# Fitting an antibody to a PDZ domain of GRIP1

This site poses a mixed chemical problem: nonpolar side chains lie beside charged ones and exposed backbone, and polar groups are costly to bury without partners. The target is a PDZ domain of rat glutamate receptor-interacting protein 1 (GRIP1), and the binder is an antibody Fv. All structures and binding effects here are computed, not measured.

Target: LVEVAKTPGASLGVALTTSVCCNKQVIVIDKIKSASIADRCGALHVGDHILSIDGTSMEYCTLAEATQFLANTTDQVKLEILPHH

Starting Fv: VH: EVQLVESGGGLVQPGGSLRLSCAASGFTFSRSFMNWVRQAPGKGLEWVGEIQQILGTITTHYAESVKGRFTISRDDSKNSLYLQMNSLKTEDTAVYYCARIVILSMTPDGYTGFLDPWGQGTTVTVSS VL: DIVMTQTPLSLSVTPGQPASISCKSSQSLVDEFDTNLLNWVLQKPGQSPQRLIYEGSKRASGVPDRFSGSGSGTDFTLKISRVEAEDVGVYYCMQSKGLPTFGQGTKLEIK

Co-folded model of the target and the binder:
């Protein structure tokens, strides 16, 4: 579990993509913008699986829905992460 | 098999109206972003517009050349995409393709992706 | 509107020889993640368009490795290392940084 503080309305600086794991679509961090909140926090890396956003499971979410959930966060976001290693 | 089949093309006079349909199969249409692209005779491809649906919210965007005259809509219960074309001009003469947007990477500001599949196209001729 | 300019507009190639198509944009196509928002599509004679290259250089599934994309920013190139008869058609570049726009197309023929 990773908690990240952010300014309301500010982007974490991540792009999301999908991958397949065990015949299921999973949401994955595709890119991290240099010097962004996500980059500076040090707990998020390209390839990490996002299992939940603020308690909402990403199972059965489309990429667009996951992106919207991440965009709807305000001053803090809680992410359940499966590291890429 | 993923398929898109356009229909509704025909001959229409300038100022007239026409409604195109695109029947989708082989994928979850209700969760997909869709496009219309056209190709005038002997010319290249021109993007017409798109329709997105995210968590129940529908968003559309249009090329400047058709804004205010064309309307994209969808009926998820029928797996169908529509293009309502009003106030048609001779320069709207083209083959019209529908295409699914495959999203590869996304942020709140936009996405990367490509169009796949494309339908076979339906021909619209605007002539007096 | 981002203007996409392709050169040449027509190309006639002996089978087995290389081909190269240039695409230039009026604005940089690089996003905030250093990704080039540039696609290549092919329209074979009598067919609807099909995908080839995305993000400037990545081949779509099923595309032969003789196709390659390169470039960044405003200048992009599609190369075919050894042209085959099945490669005939019109090649378009398309940007997706703004509202999508296409280049004029490059017609590839076998001579």
């Amino acid at each position: 579990l990773v908690e990240v503080a952010k300014t309301p309305g500010a982007s974490l600086g991540v792009a999301l993509t999908t991958s397949v794991c065990c015949n299921k679509q999973v949401i994955v961090i595709d890119k991290i913008k240099s010097a962004s909140i996500a980059d500076r926090c040090g707990a998020l890396h390209v390839g990490d699986h996002i299992l939940s956003i603020d308690g909402t499971s990403m199972e059965y979410c489309t990429l667009a829905e996951a992106t919207q959930f991440l965009a709807n966060t305000t001053d803090q976001v809680k992410l359940e992460i499966l590291p890429h290693h | 098999e993923v398929q898109l089949v356009e229909s509704g093309g025909g001959l229409v006079q300038p100022g007239g109206s026409l409604r195109l349909s695109c029947a989708a199969s082989g994928f979850t249409f209700s969760r997909s972003f869709m496009n219309w692209v056209r190709q005038a005779p002997g010319k290249g491809l021109e993007w017409v517009g798109e329709i997105q649906q995210i968590l129940g919210t529908i968003t559309t965007h249009y090329a400047e050349s058709v804004k205010g005259r064309f309307t994209i809509s969808r009926d998820d219960s029928k797996n169908s995409l529509y293009l309502q074309m009003n106030s048609l001009k001779t320069e709207d003469t083209a083959v019209y393709y529908c295409a699914r947007i495959v999203i590869l990477s996304m942020t709140p500001d936009g996405y990367t992706g490509f169009l796949d599949p494309w339908g076979q196209g339906t021909t619209v001729t605007v002539s007096s | 509107d981002i203007v996409m300019t392709q050169t040449p507009l027509s190309l006639s190639v002996t089978p087995g020889q290389p081909a190269s198509i240039s695409c230039k944009s009026s604005q940089s196509l690089v996003d905030e993640f250093d990704t080039n928002l540039l696609n290549w599509v092919l329209q074979k004679p009598g067919q609807s368009p099909q995908r080839l290259i995305y993000e400037g250089s990545k081949r779509a599934s099923g595309v032969p490795d003789r196709f390659s994309g390169s470039g960044s920013g405003t200048d992009f190139t599609l190369k075919i290392s050894r042209v085959e008869a099945e490669d005939v058609g019109v090649y378009y570049c398309m940007q997706s940084k703004g509202l999508p726009t296409f280049g004029q197309g490059t017609k590839l023929e076998i001579k």

Antibody residues are marked VH or VL, and all others belong to the target. Numbering is sequential along each chain. Each mutant is compared with the template, the best design so far.

## 1. VH I103L

Q: Could VH I103L weaken the interaction with the target?

A: Unlikely; it is predicted to strengthen it, and this mutant becomes the template. Isoleucine in CDR-H3 rests against helix residue L63, whereas leucine only grazes L63 and A64. These lighter contacts do not explain the gain.

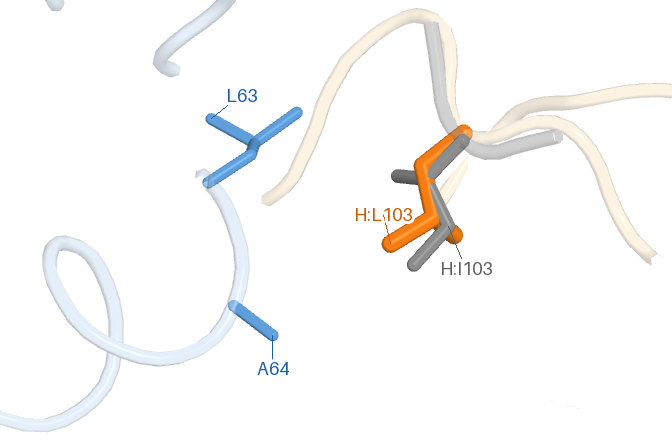
VH I103L near L63 and A64, with the old side chain gray, the new one orange and target residues blue. Each close-up shows one of several predicted models, with close polar atoms joined by dashes; a bond that most other predictions lack is treated as absent in the text.

## 2. VH M106V/VL F33L

Q: Can VH M106V/VL F33L out-bind the template?

A: No, it is predicted to fall far short. In CDR-H3, valine keeps the backbone hydrogen bond to L16 and touches L63 and T67, but misses A64. In CDR-L1, leucine loses G13, and VL E32 loses a salt bridge to K33. The smaller side chains may fill the site poorly, though neither can be blamed alone.

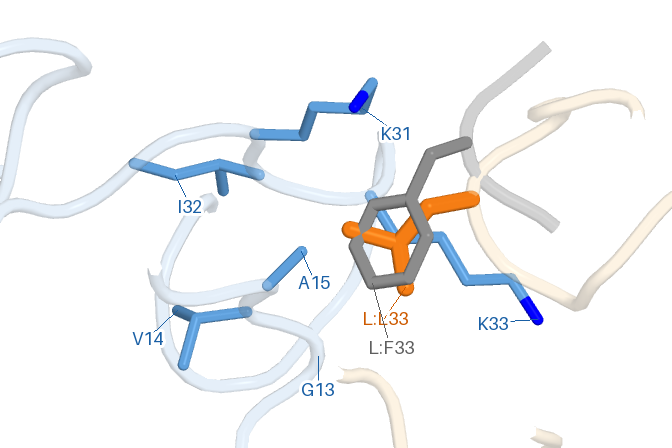
VL F33L beside G13–A15 and K31–K33.

## 3. VH M106Y

Q: Is VH M106Y likely to strengthen binding?

A: No, predicted binding is much weaker. Tyrosine still meets L63, A64 and T67, but the backbone bond to L16 disappears, and VH P108 leaves T67 and A71. A rigid ring may fit badly where flexible methionine can adapt.

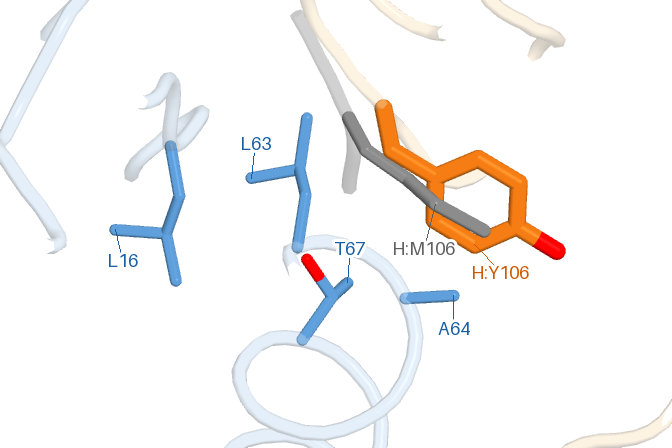
VH M106Y with L16, L63, A64 and T67.

## 4. VH T107Y/VL K97R

Q: Does VH T107Y/VL K97R weaken or strengthen the binder's grip?

A: It strengthens the predicted grip, and both replacements join the template. Tyrosine in CDR-H3 lies against A15, as threonine does, while neither residue at VL 97 in CDR-L3 makes lasting contact. VH S105 regains a hydrogen bond to the L16 backbone, but VH P108 leaves T67 and VL E32 loses its salt bridge to K33. Neither replacement can take sole credit.

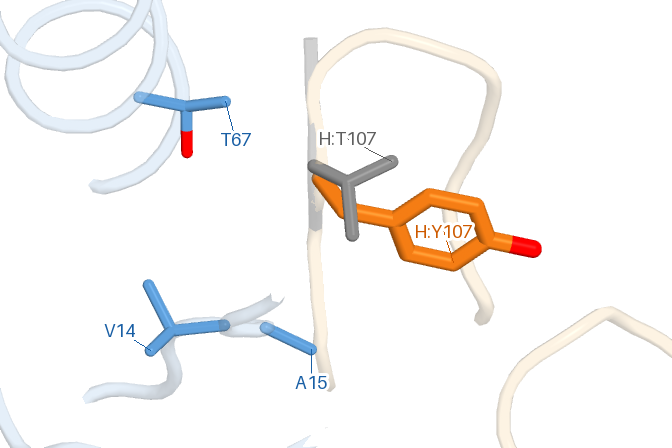
VH T107Y near V14, A15 and T67.

## 5. VH R31Y/Y107N

Q: Could VH R31Y/Y107N weaken the interaction?

A: Yes, it is expected to. Arginine in CDR-H1 forms a salt bridge with E65 and a hydrogen bond to the Y60 backbone; tyrosine retains only the contact with T62. Asparagine at VH 107 still touches A15. Losing arginine's polar bonds is a plausible cause, though not an isolated one.

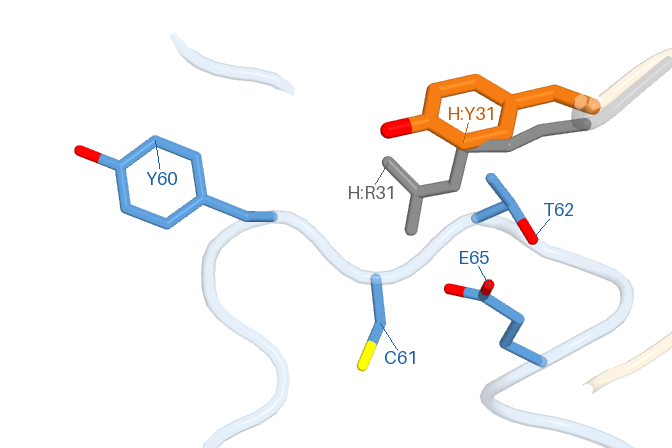
VH R31Y with Y60, C61, T62 and E65.

## 6. VH Y107D

Q: Can VH Y107D out-bind the template?

A: No, the prediction is a tie, so tyrosine stays. Aspartate also touches A15; elsewhere, VH S105 loses its bond to L16 and VL T35 settles against K31. This position apparently does not require a ring.

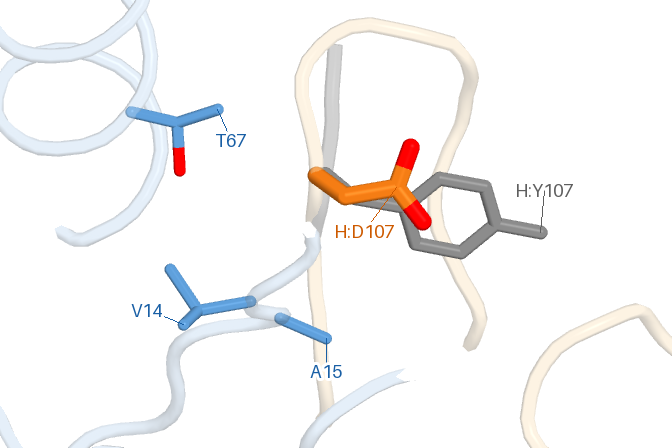
VH Y107D near V14, A15 and T67.

## 7. VH F33W

Q: Is VH F33W likely to strengthen binding?

A: No, it is predicted to be neutral and is not kept. Either ring at this CDR-H1 position rests on A64, whose small methyl group may offer little extra surface for tryptophan to cover.

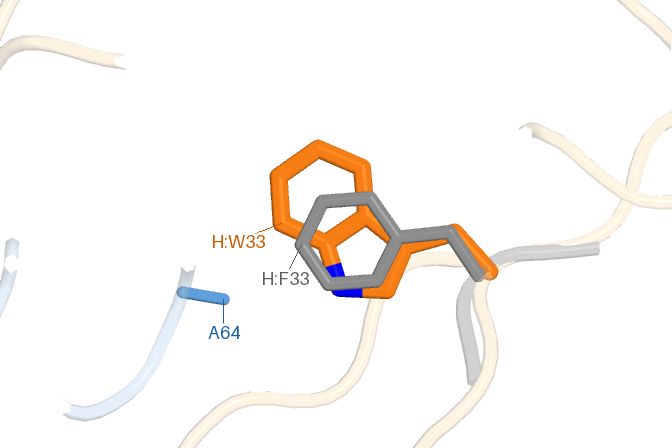
VH F33W beside A64.

## 8. VH M106Y

Q: Does VH M106Y weaken or strengthen the grip now that the template carries VH Y107 and VL R97?

A: It again weakens the predicted grip greatly. This time the backbone bond to L16 survives, along with contacts to L63, A64 and T67, while VH P108 trades A71 for T67. Side-chain shape therefore seems a better explanation than a broken hydrogen bond.

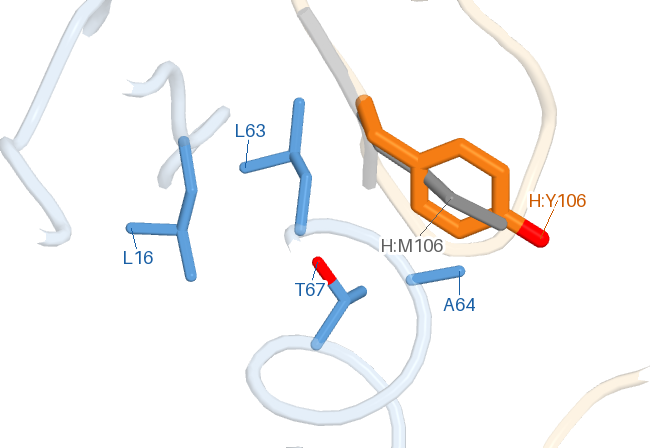
VH M106Y beside L16, L63, A64 and T67.

## 9. VH S105H

Q: Could VH S105H weaken the interaction?

A: Yes, the predicted loss is large. This CDR-H3 serine hydrogen-bonds to D30 and the L16 backbone. Histidine keeps the D30 bond and presses against T17 and D30, but gives up L16, and VH P108 leaves A71. The space beside the strand probably suits a small hydroxyl better than a ring.

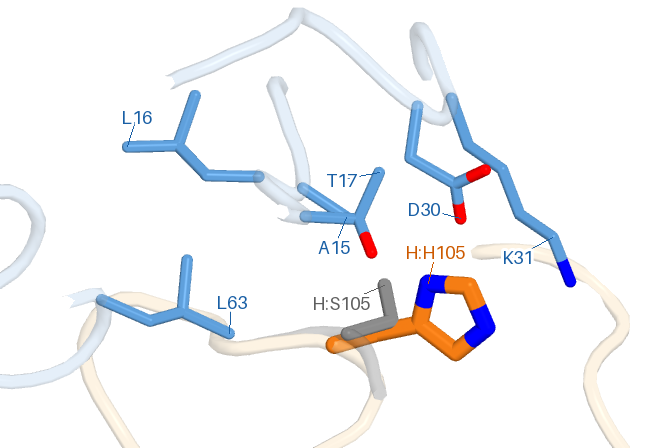
VH S105H among A15–T17, D30, K31 and L63.

## 10. VH Y107F/VL F33R

Q: Can VH Y107F/VL F33R out-bind the template?

A: No, its modelled binding falls short. Phenylalanine at VH 107 extends from A15 to G13 and V14. Arginine at VL 33 gains a salt bridge to D30 and a backbone hydrogen bond to K31, but abandons G13, V14, I32 and K33. VL T35 and VL E55 also lose their bonds to K31. The new polar interactions apparently cannot repay these losses.

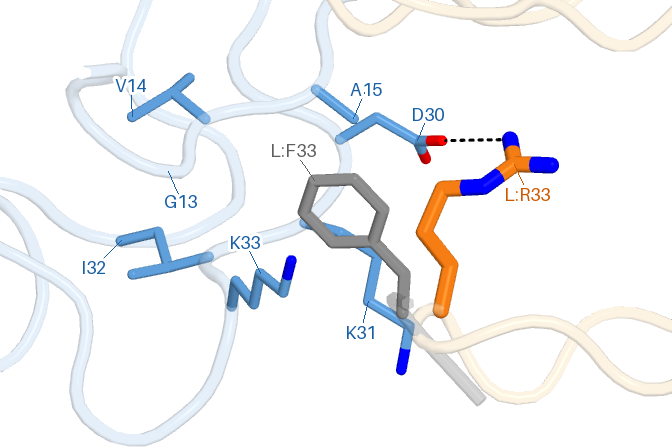
VL F33R with G13–A15 and D30–K33.

## 11. VH P108E

Q: Is VH P108E likely to strengthen binding?

A: Yes, that is the prediction, and glutamate enters the template. Both residues touch A71 from CDR-H3, and VL E55 loses its salt bridge to K31, so the contacts leave the gain unexplained. Removing proline's backbone constraint might let the loop settle better.

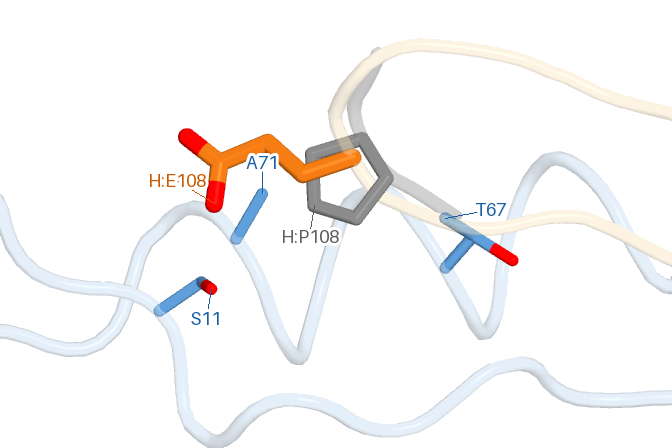
VH P108E near S11, T67 and A71.

## 12. VH S105A/VL F33L

Q: Does VH S105A/VL F33L loosen or tighten the grip?

A: It loosens the computed grip sharply. Alanine lacks the hydroxyl that bonds to L16 and D30, and leucine keeps only A15 and K33 of phenylalanine's partners. A new hydrogen bond from VH E108 to S11 does not rescue the mutant. Either replacement, or both, could be responsible.

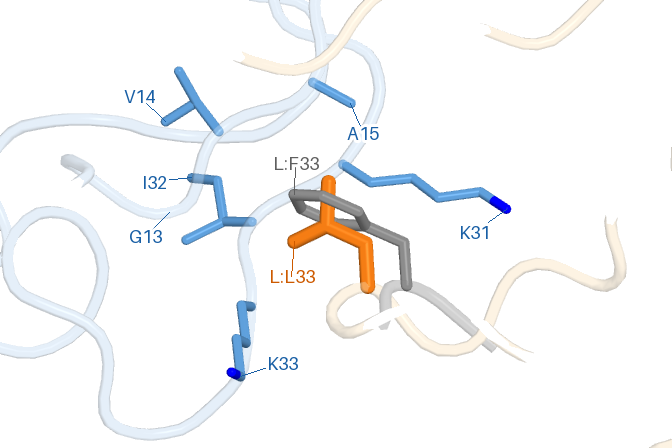
VL F33L near G13–A15 and K31–K33.

## 13. VH E108Y

Q: Could VH E108Y weaken the interaction?

A: Yes, weaker binding is predicted. Tyrosine keeps A71 and adds S11, so lost contact is not the explanation. Glutamate's charge or flexibility may suit this position better than a bulky ring.

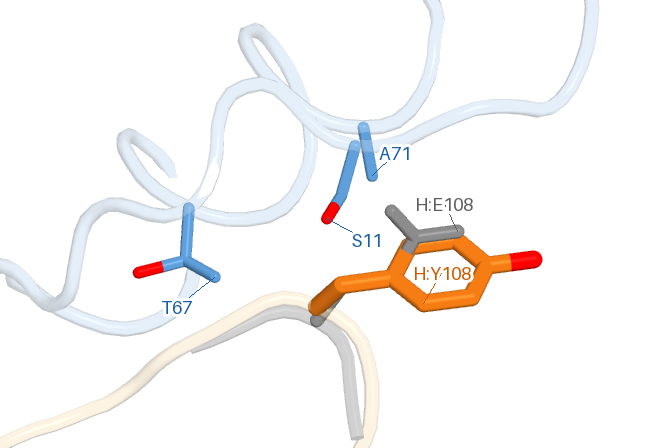
VH E108Y with S11, T67 and A71.

## 14. VH F29L

Q: Can VH F29L out-bind the template?

A: No, it is expected to tie, and phenylalanine stays. Neither side chain at this CDR-H1 position steadily touches the target, which fits the neutral result.

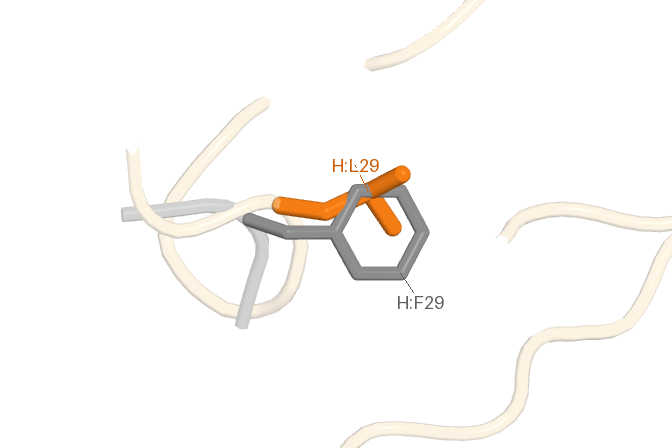
VH F29L, with no target residue close enough to show.

## 15. VL F33D/T35Y

Q: Is VL F33D/T35Y likely to strengthen binding?

A: No, it is predicted to weaken it. Aspartate makes no stable contact with the patch that phenylalanine covers. Tyrosine, also in CDR-L1, leans on K31 in place of threonine's hydrogen bond. VH Y107 spreads onto V14 and K33, perhaps partly compensating for the missing phenyl ring.

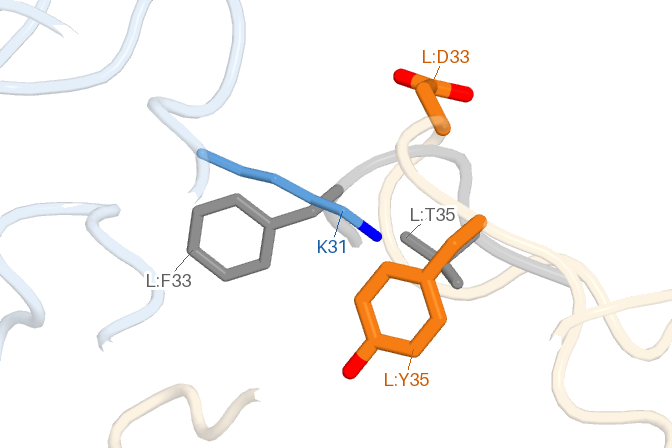
VL F33D/T35Y near K31, with the old binder laid onto the new pose.

## 16. VH L55Q/VL F33W

Q: Does VH L55Q/VL F33W weaken or strengthen the grip?

A: It weakens the modelled grip severely. Leucine in CDR-H2 lies across E65, Q68 and F69 on the helix, whereas polar glutamine retains only E65. Tryptophan keeps all of phenylalanine's partners. This suggests lost hydrophobic packing on the helix, though tryptophan's bulk could also contribute.

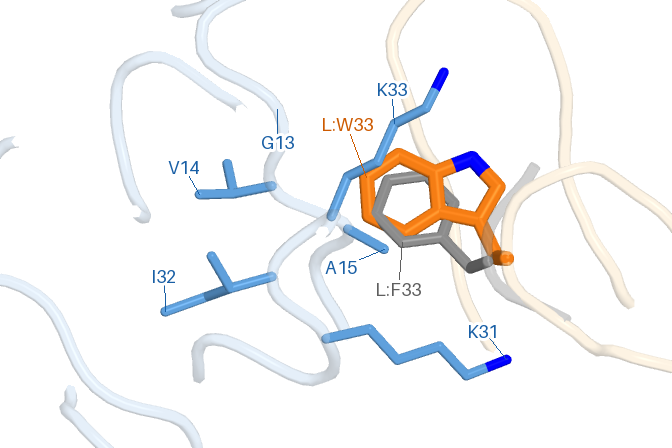
VL F33W beside G13–A15 and K31–K33.

## 17. VH I101L/VL T35V

Q: Could VH I101L/VL T35V weaken the interaction?

A: Unlikely; predicted binding stays similar, and the template is unchanged. VH 101 in CDR-H3 has no lasting target contact either way. Valine exchanges threonine's hydroxyl for a methyl and touches K31 without a hydrogen bond, suggesting that this bond is dispensable.

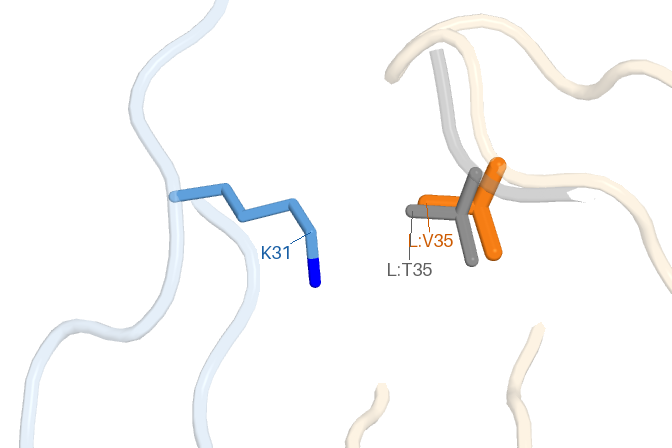
VL T35V beside K31.

## 18. VL F33V

Q: Can VL F33V out-bind the template?

A: No, it is predicted to fall far short. Valine reaches K31 and K33 but loses G13, V14, A15 and I32. As a lone replacement, it isolates this position's importance: a short, branched side chain apparently cannot span both stretches of the target.

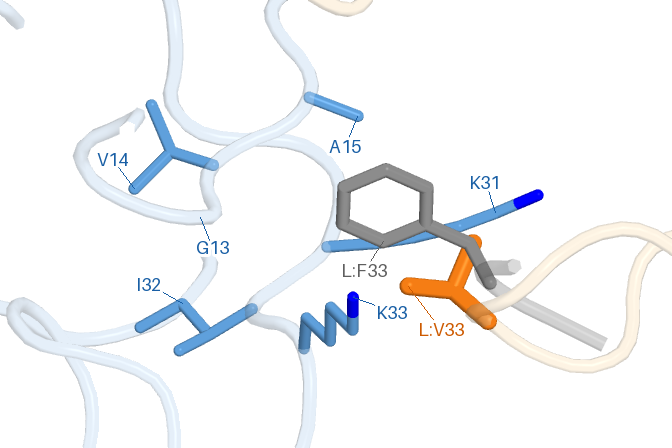
VL F33V with G13–A15 and K31–K33.

## The final design and what this target wants

The best design carries VH I103L/T107Y/P108E and VL K97R. It is predicted to bind far better than the start, with a confidently modelled interface.

Final Fv: VH: EVQLVESGGGLVQPGGSLRLSCAASGFTFSRSFMNWVRQAPGKGLEWVGEIQQILGTITTHYAESVKGRFTISRDDSKNSLYLQMNSLKTEDTAVYYCARIVLLSMYEDGYTGFLDPWGQGTTVTVSS VL: DIVMTQTPLSLSVTPGQPASISCKSSQSLVDEFDTNLLNWVLQKPGQSPQRLIYEGSKRASGVPDRFSGSGSGTDFTLKISRVEAEDVGVYYCMQSRGLPTFGQGTKLEIK

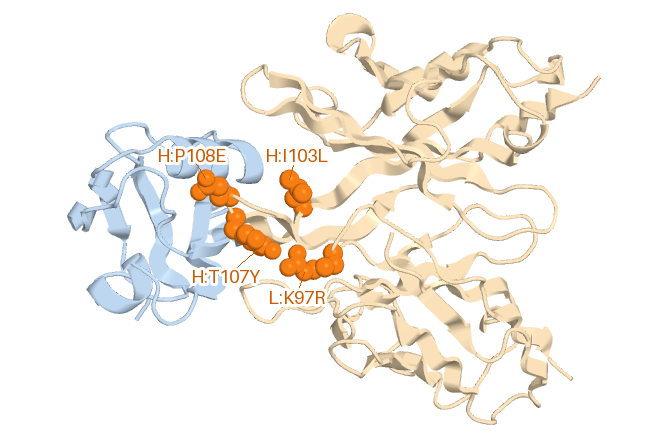
The final complex, with the target pale blue, the binder pale orange and side chains that differ from the start as orange spheres.

The predictions favor a CDR-H3 that pairs with the target's strand, with backbone hydrogen bonds from VH L104 to T17 and VH M106 to L16. They favor small, polar serine at VH 105 for L16 and D30, flexible methionine at VH 106 against the helix, and a phenyl ring at VL 33 spanning G13–A15 and K31–K33. Evidence from paired replacements also supports positive VH R31 opposite E65 and nonpolar VH L55 against F69.

Leucine at VH 103 and glutamate at VH 108 are preferred for reasons the contacts leave open, while VH 33, VH 107 and VL 35 tolerate some variation. The predictions argue against histidine at VH 105, tyrosine at VH 106 or VH 108, and smaller or charged side chains at VL 33.